# Fitting a minibinder to a DUF4442 domain-containing protein

The surface this binder covers is a mostly greasy stretch near the N-terminus of a DUF4442 domain-containing protein, where short helices and a connecting loop display aromatic and aliphatic side chains. The binder, 66 residues long, lays five β-strands across it.

Target sequence: MSLAPLKKAWAFLSPLPYGKTILSIGIGLFVPYTGTIRPRVLDLQPGYSKVLMRDKRVVRNHLNSVHAIALMNLAELSTGLALNFGLPDDAISILTKLEIEYHKKARGDLIAECSVLDVPKVISERHSFNIQVATRDKQGDIVTTAKAQWLVGPARR

Starting binder: EEAEIIQFTKDREENSAEVTMELDDGQIATVKFEWEYHDGNTVTVKITMDNGQSFELEFKFDDDDQ

Predicted structure:
């Protein structure tokens, strides 16, 4: 699936008072599994994403910390957004590998910030991108680091 | 910028969702999402805000997508 509509949605919504919240709700409606972590997209630019995940009951584990899998889903979303927002409209992508390290118990609201250098403007053949993301708490401490591998190719047709 | 979701209604039979949010200044806002499936693996999504603005997005899926 091409994410070209995401760029249009961001351009229209992001300048509005609650537009980023609307876009974030839309992501959860369109991708319900990701909606379970209730992500808030704070910023998108080609090769860059910043996503908030609030520490709410729905994302907590049995020890009252943010669930490890919620953190992993946040890493998937943030790396996917950063990459896909920079890709040409006729490119498609799929996650092929995701590795995460947990450095600190995750409590309180969390921000995943992802940068992808040198996202190509033209995709003519399949290519894998290795993308890193760190998630930080309010104290600025890294709670997770993750490495995502995304396979990118031209749209069929 | 910040909004708290205070009500969420999703209707799978009508392909719609309505969200009510409390804004930072205490105002209440609603937004409605409506989507429609079309031939050619296309979905259109209409987003309508209570200030009268609306816009549409078009998503196209590959047959192997997902």
């Amino acid at each position: 699936m091409s994410l070209a509509p995401l760029k249009k949605a961001w351009a229209f919504l992001s300048p509005l008072p609650y537009g980023k919240t609307i876009l974030s709700i839309g992501i959860g409606l369109f991708v319900p599994y990701t909606g379970t972590i209730r992500p808030r997209v704070l910023d998108l630019q080609p090769g860059y994403s910043k996503v908030l995940m609030r520490d709410k009951r729905v994302v907590r584990n049995h020890l009252n910390s943010v669930h490890a899998i919620a953190l992993m889903n946040l890493a998937e979303l943030s790396t996917g957004l950063a990459l896909n927002f920079g890709l040409p409209d006729d490119a498609i992508s799929i996650l092929t590998k995701l590795e995460i390290e947990y450095h600190k118990k995750a409590r309180g609201d969390l921000i995943a910030e992802c940068s992808v250098l040198d996202v190509p403007k033209v995709i003519s053949e399949r290519h894998s991108f290795n993308i890193q993301v760190a998630t930080r708490d309010k104290q600025g401490d890294i709670v997770t680091t993750a490495k995502a591998q995304w396979l990118v190719g031209p749209a069929r047709r | 910028e910040e909004a708290e979701i205070i009500q969420f209604t999703k209707d799978r039979e009508e392909n719609s969702a309505e969200v009510t949010m409390e804004l930072d200044d205490g105002q209440i806002a609603t937004v409605k999402f409506e989507w429609e499936y079309h031939d050619g693996n296309t979905v259109t999504v209409k987003i309508t805000m209570d200030n009268g603005q609306s816009f549409e997005l078009e998503f196209k899926f590959d047959d192997d997508d997902q």

All structures and outcomes here are predictions from a model, and none has been checked in the lab. Each step makes one or more swaps in the incumbent, the best design so far, and is compared with it. Swapped residues always belong to the binder.

Step 1. F33W+F59I changes two aromatics. F33, on strand 3, lies against the target's I22, I25, G26 and L29, and F59, on strand 5, against its P5 and F30. The pair is predicted to be neutral, so the incumbent stays. Tryptophan reaches the same partners, while isoleucine keeps P5 but loses F30. The larger ring appears to fit without finding anything new.

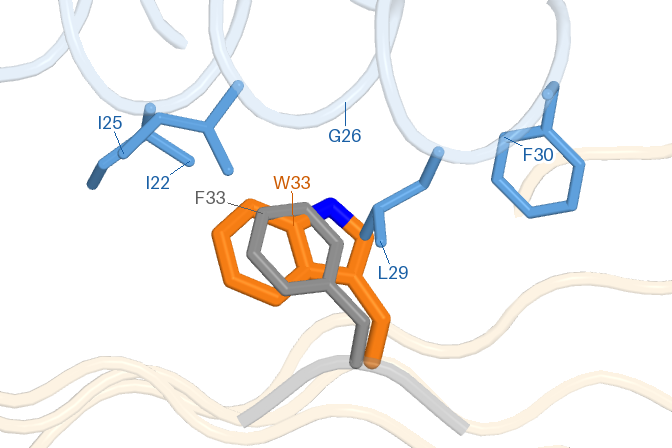
F33W beside the target's I22, I25, G26, L29 and F30, with the old side chain gray, the new one orange and target residues blue. In every panel, a dashed line is a polar contact in that particular model; some don't hold up in repeat predictions, and the text doesn't count them.

Step 2. F55I replaces a strand 5 ring that rests on the target's F12 and L13. The swap is predicted to strengthen binding and is carried forward. Isoleucine keeps F12 and trades L13 for K8. β-branched residues suit strands, and this one may also sit more comfortably between the target's ring and the hydrocarbon stem of its lysine.

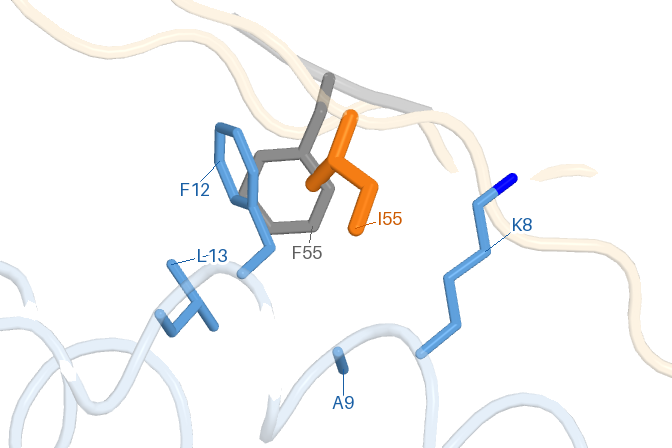
F55I with the target's K8, A9, F12 and L13.

Step 3. M49R+E56K introduces two positive charges. M49, on strand 4, nestles among the target's F12, L16 and I22, while E56 makes a backbone hydrogen bond to its K8. The variant scores below the incumbent. The hydrogen bond survives, but arginine loses F12. A charge among greasy side chains is a plausible cost, though placing a lysine near the target's K8 could also contribute.

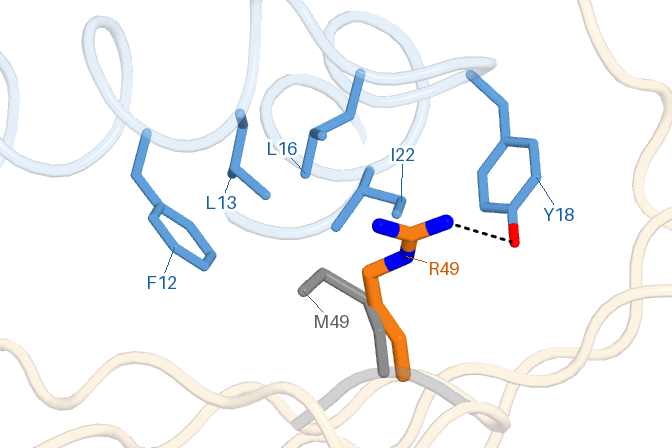
M49R among the target's F12, L13, L16, Y18 and I22.

Step 4. M21V+M49L replaces the strand 2 methionine that touches the target's Y18 and the strand 4 one against its F12, L16 and I22. The predicted effect is positive, and both swaps are kept. V21 holds Y18, and L49 holds F12 and L16. The binder's A3 and V31 also reach Y18 and its L23 reaches P17, though F33 loses I25. Shorter, less flexible side chains may let the sheet settle around the target's loop, but the credit belongs to the pair.

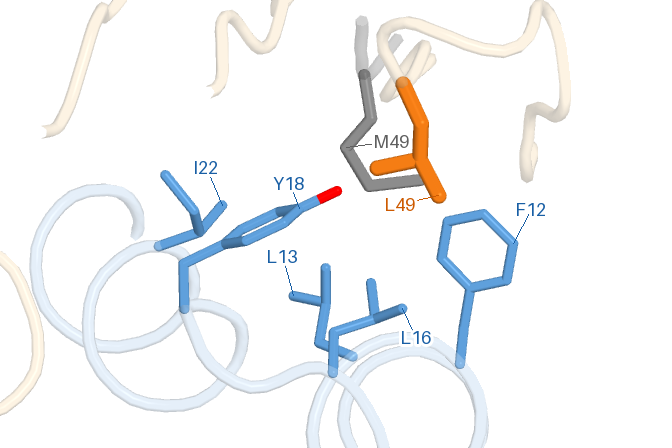
M49L with the target's F12, L13, L16, Y18 and I22.

Step 5. D62S+D65W removes two acids from the C-terminal tail, where D62 leans on the target's I92 and D65 has no consistent partner. Predicted binding is essentially unchanged, and neither swap is adopted. Tryptophan spreads over a separate target patch made of I92, I94, R126, L151, V152 and G153, while serine only grazes I92. Losses at 62 might offset gains at 65, but the contacts cannot settle that.

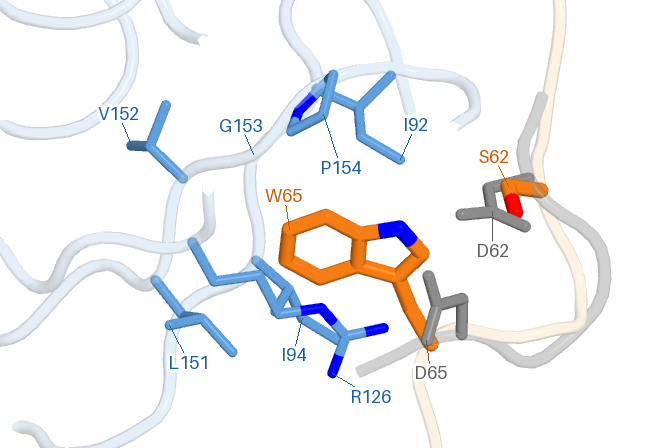
D65W and D62S near the target's I92, I94, R126 and L151 to P154.

Step 6. K10L replaces a strand 1 lysine lying along the target's L29. By the model, this variant is less likely to bind, and it is dropped. Leucine hardly reaches L29, so making the position greasier adds no packing. It may instead leave a hydrophobic group exposed to water, where a polar tip is more comfortable.

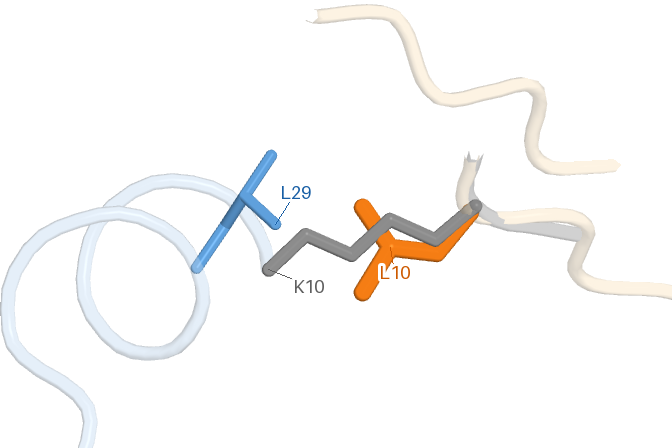
K10L next to the target's L29.

Step 7. E1P+L49K+F59L alters the first residue, which has no stable contact, along with L49 on the target's F12 and L16, and F59 on its P5. The combination is predicted to be strongly deleterious and is discarded. The model cannot place the binder reliably, so there are no new contacts to interpret. A charge at 49 is again a suspect, though any of the swaps could contribute.

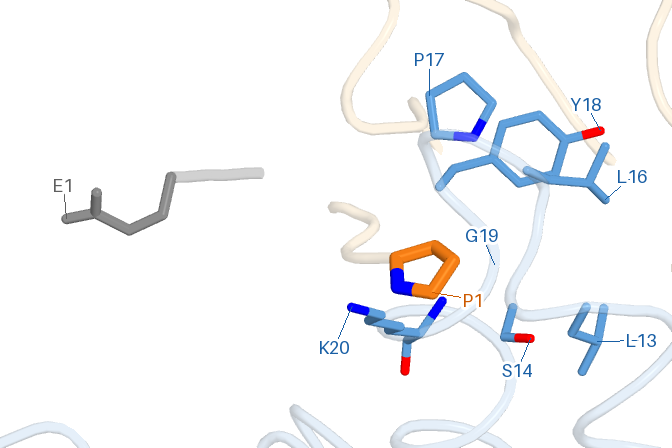
E1P, with the variant overlaid on the earlier design's pose, near the target's L13, S14 and L16 to K20.

Step 8. V19T+V21T+E58K changes two strand 2 valines, V19 against the target's I22 and I25 and V21 against its Y18, plus a strand 5 glutamate that brushes its P5. The variant scores far below the incumbent, with no trustworthy binding arrangement. Threonine has nearly valine's shape but replaces a methyl with a hydroxyl. Burying those hydroxyls without partners is a likely penalty, although the charge reversal cannot be excluded.

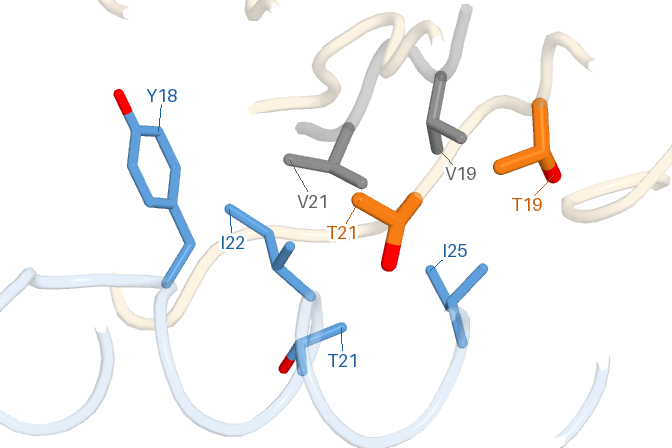
V21T and V19T with the target's Y18, T21, I22 and I25.

Step 9. Q53M+Q66H replaces glutamines on strand 5 and at the tail's end, which skim the target's F12 and I94 respectively. The predicted effect is negligible, and the incumbent stands. Methionine now packs against F12, while histidine finds no lasting partner. Extra packing at this edge does not seem sufficient to improve the design.

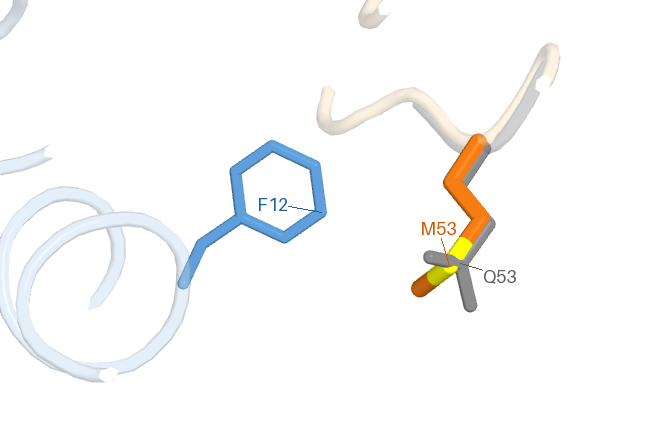
Q53M beside the target's F12.

Step 10. E2N+Q53R+D65W changes two terminal acids without regular partners and the glutamine that skims the target's F12. Together they are predicted to be beneficial, and all three enter the incumbent. W65 covers the patch around the target's I92, I94 and L151, R53 lies against F12, and N2 remains free. The binder's E1 now engages K20 and hydrogen-bonds to T21. Tryptophan's broad ring suits that largely nonpolar patch, but it was also present in the neutral step 5, so any benefit probably depends on its company.

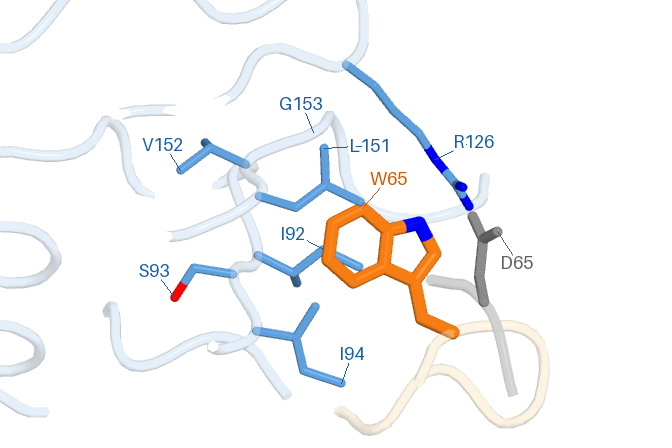
D65W with the target's I92, S93, I94, R126, L151, V152 and G153.

Step 11. I5V+V43L shortens a strand 1 residue on the target's I25 and lengthens a strand 4 residue with no dependable contact. The variant scores above the incumbent and replaces it. L43 reaches the target's F30, while V5 keeps I25. The binder's F8 also meets I25, though its A17 leaves L29. Shifting bulk this way probably improves the fit along the helix, but neither swap is tested alone.

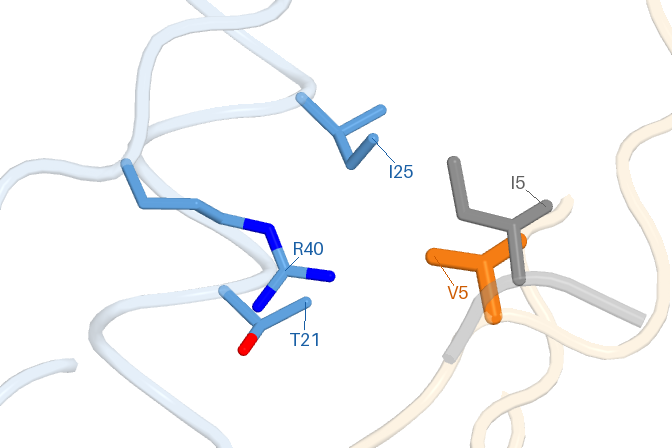
I5V near the target's T21, I25 and R40.

Step 12. E1D+Q66M alters both ends of the binder. E1 packs along the target's P17, Y18, K20 and T21, hydrogen-bonding to the backbone of G19 through T21 and to the T21 side chain, while Q66 is unattached. The swaps are predicted to be neutral and are set aside. Aspartate preserves the hydrogen bonds and adds a salt bridge to R40, but loses packing on T21. Methionine only grazes I94 and R126. Either acid seems able to cap the start of this target helix.

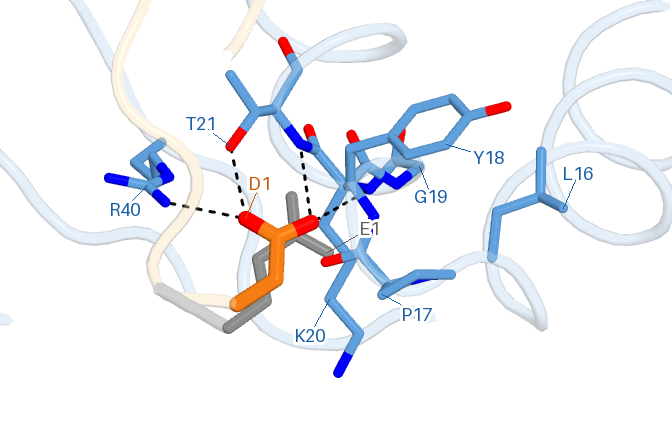
E1D with the target's L16 to T21 and R40.

Step 13. I47Q+E56F+K60E involves a strand 4 isoleucine on the target's L13, the glutamate whose backbone bonds to its K8, and a lysine loosely near its M1 and S2. The predicted effect is strongly negative, and no reliable complex emerges, so the incumbent stays. A polar amide facing L13 could spoil hydrophobic packing, but the other swaps may share the blame.

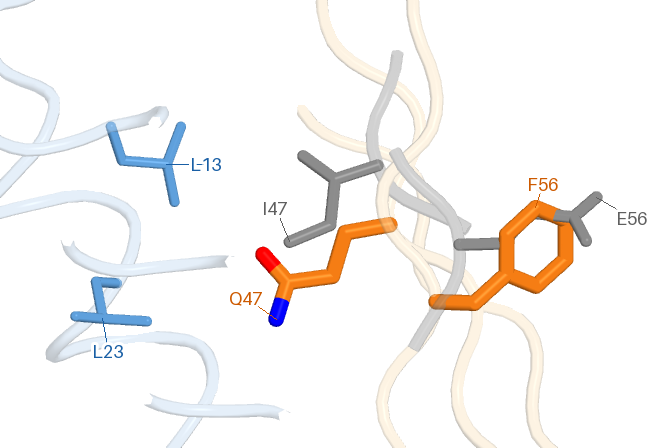
I47Q and E56F, shown with the target's L13 and L23.

Step 14. E4F+L49F puts rings in place of E4, which forms a salt bridge from strand 1 to the target's R54, and L49, which rests on its F12 and L16. By the model, the variant is far less likely to bind, and it is rejected. Its placement is too uncertain to read. Phenylalanine cannot make the salt bridge and may be too bulky at 49, and either could explain the result.

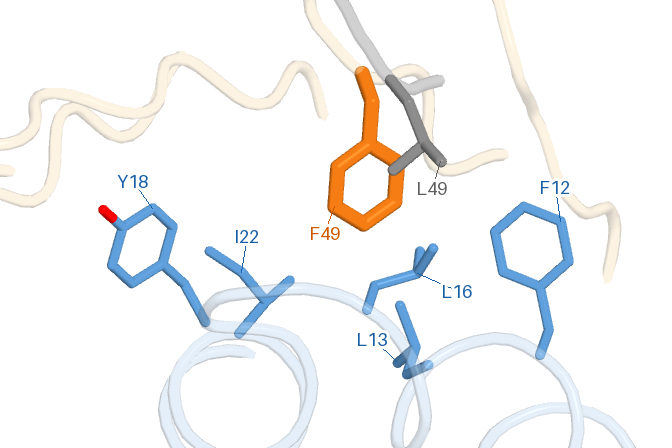
L49F among the target's F12, L13, L16, Y18 and I22.

Step 15. K60D reverses the charge of a strand 5 residue that brushes the target's M1 and S2. The variant scores level with the incumbent and is not kept. Aspartate makes the same faint contacts, suggesting that charge matters little here and that K60E was probably not the main problem in step 13.

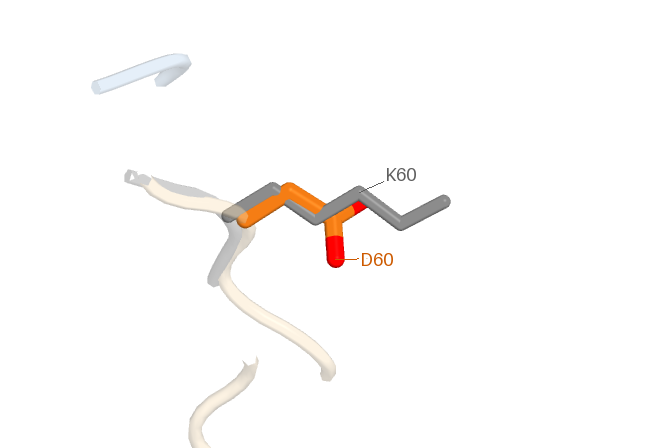
K60D, with no target residue near enough to be drawn.

Step 16. K10Q+D62L replaces the lysine on the target's L29 and the tail aspartate on its I92. The pair is predicted to leave binding about the same, so the incumbent remains. L62 adds the target's A155, and W65 gains a hydrogen bond to the P154 backbone. Glutamine hardly touches L29, just like leucine in step 6. Either a polar residue is better tolerated at 10, or gains in the tail mask a loss.

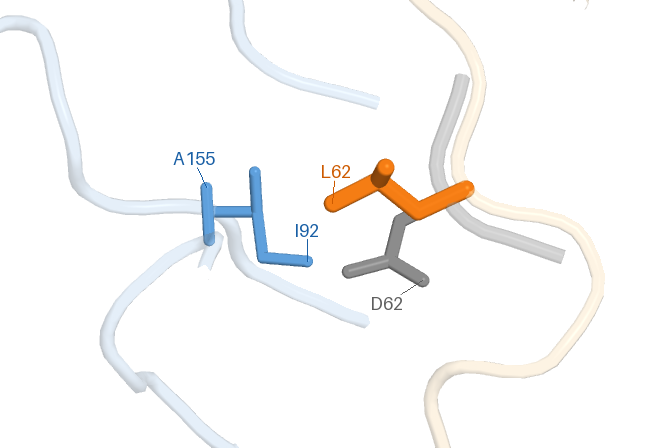
D62L beside the target's I92 and A155.

Step 17. L57Y enlarges a strand 5 residue seated among the target's P5, K8 and A9. It is predicted to weaken binding and is dropped. Tyrosine keeps P5 and A9 but loses K8. Elsewhere, the binder's E1 loses packing on T21 and its A17 regains L29. The long, flat ring probably fits this shallow site less well and nudges the sheet.

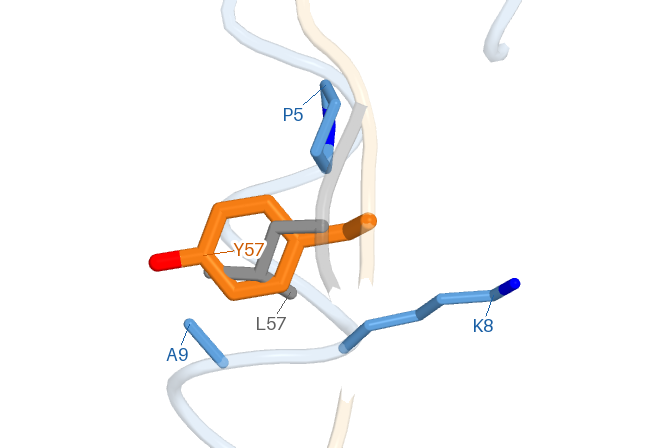
L57Y with the target's P5, K8 and A9.

Step 18. W35I+W65Y replaces both tryptophans, W35 on strand 3 against the target's L29 and F30, and W65 on its I92, I94, R126 and L151 to G153. The predicted effect is negative, and both tryptophans stay. Isoleucine loses steady contact, and tyrosine retains only I92 and R126. The binder's F8 shifts to L29 and its F59 reaches F30, apparently without making up the difference. Smaller side chains likely cover too little surface, though the two costs cannot be separated.

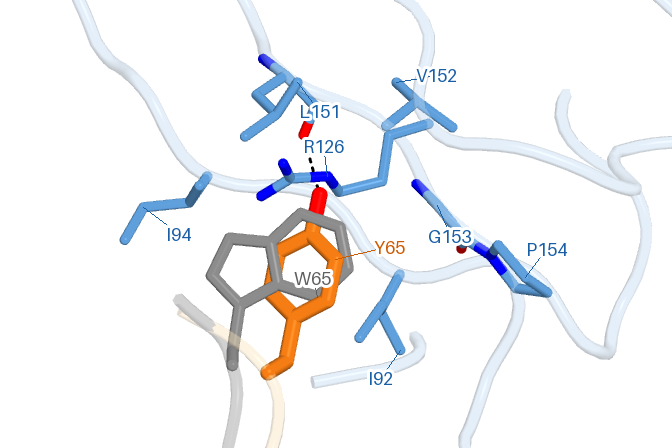
W65Y near the target's I92, I94, R126 and L151 to P154.

The best design overall is the one from step 11, carrying E2N+I5V+M21V+V43L+M49L+Q53R+F55I+D65W. It scores far above the starting binder, and its modelled interface is confident.

Final binder: ENAEVIQFTKDREENSAEVTVELDDGQIATVKFEWEYHDGNTLTVKITLDNGRSIELEFKFDDDWQ

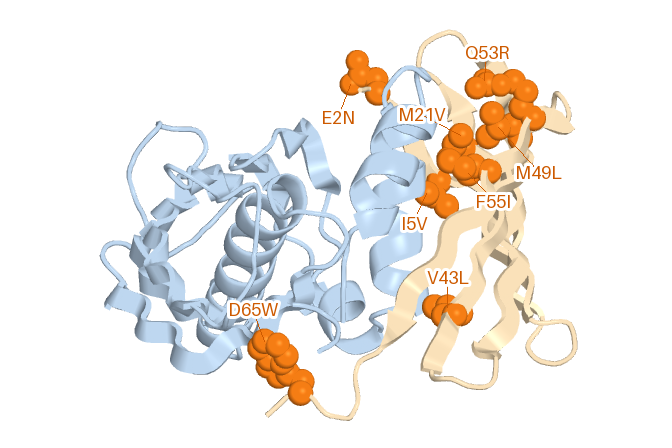
The final complex, with the target pale blue, the binder pale orange and side chains that differ from the start as orange spheres.

For this target, the predictions favor a closely fitted hydrophobic sheet. Medium-sized aliphatic side chains at binder positions 47, 49, 55 and 57 cover the target's helix from P5 to L13 and the adjoining L16, with the clearest evidence for isoleucine over phenylalanine at 55 and leucine over tyrosine at 57. Valines at 5, 19, 21 and 31 meet the target's Y18, I22 and I25, while aromatics at 33 and 35 and leucine at 43 cover its L29 and F30.

At the edges, the favored design has an acid at binder position 1 capping the helix around the target's T21, glutamate at 4 paired with its R54, and tryptophan at 65 on its I92, I94 and L151 patch. The predictions argue against leucine at 10 and tyrosine at 57. Less certainly, because those swaps came in groups, they also discourage polar groups at 19, 21 and 47, a positive charge or a ring at 49, and smaller residues in place of the tryptophans.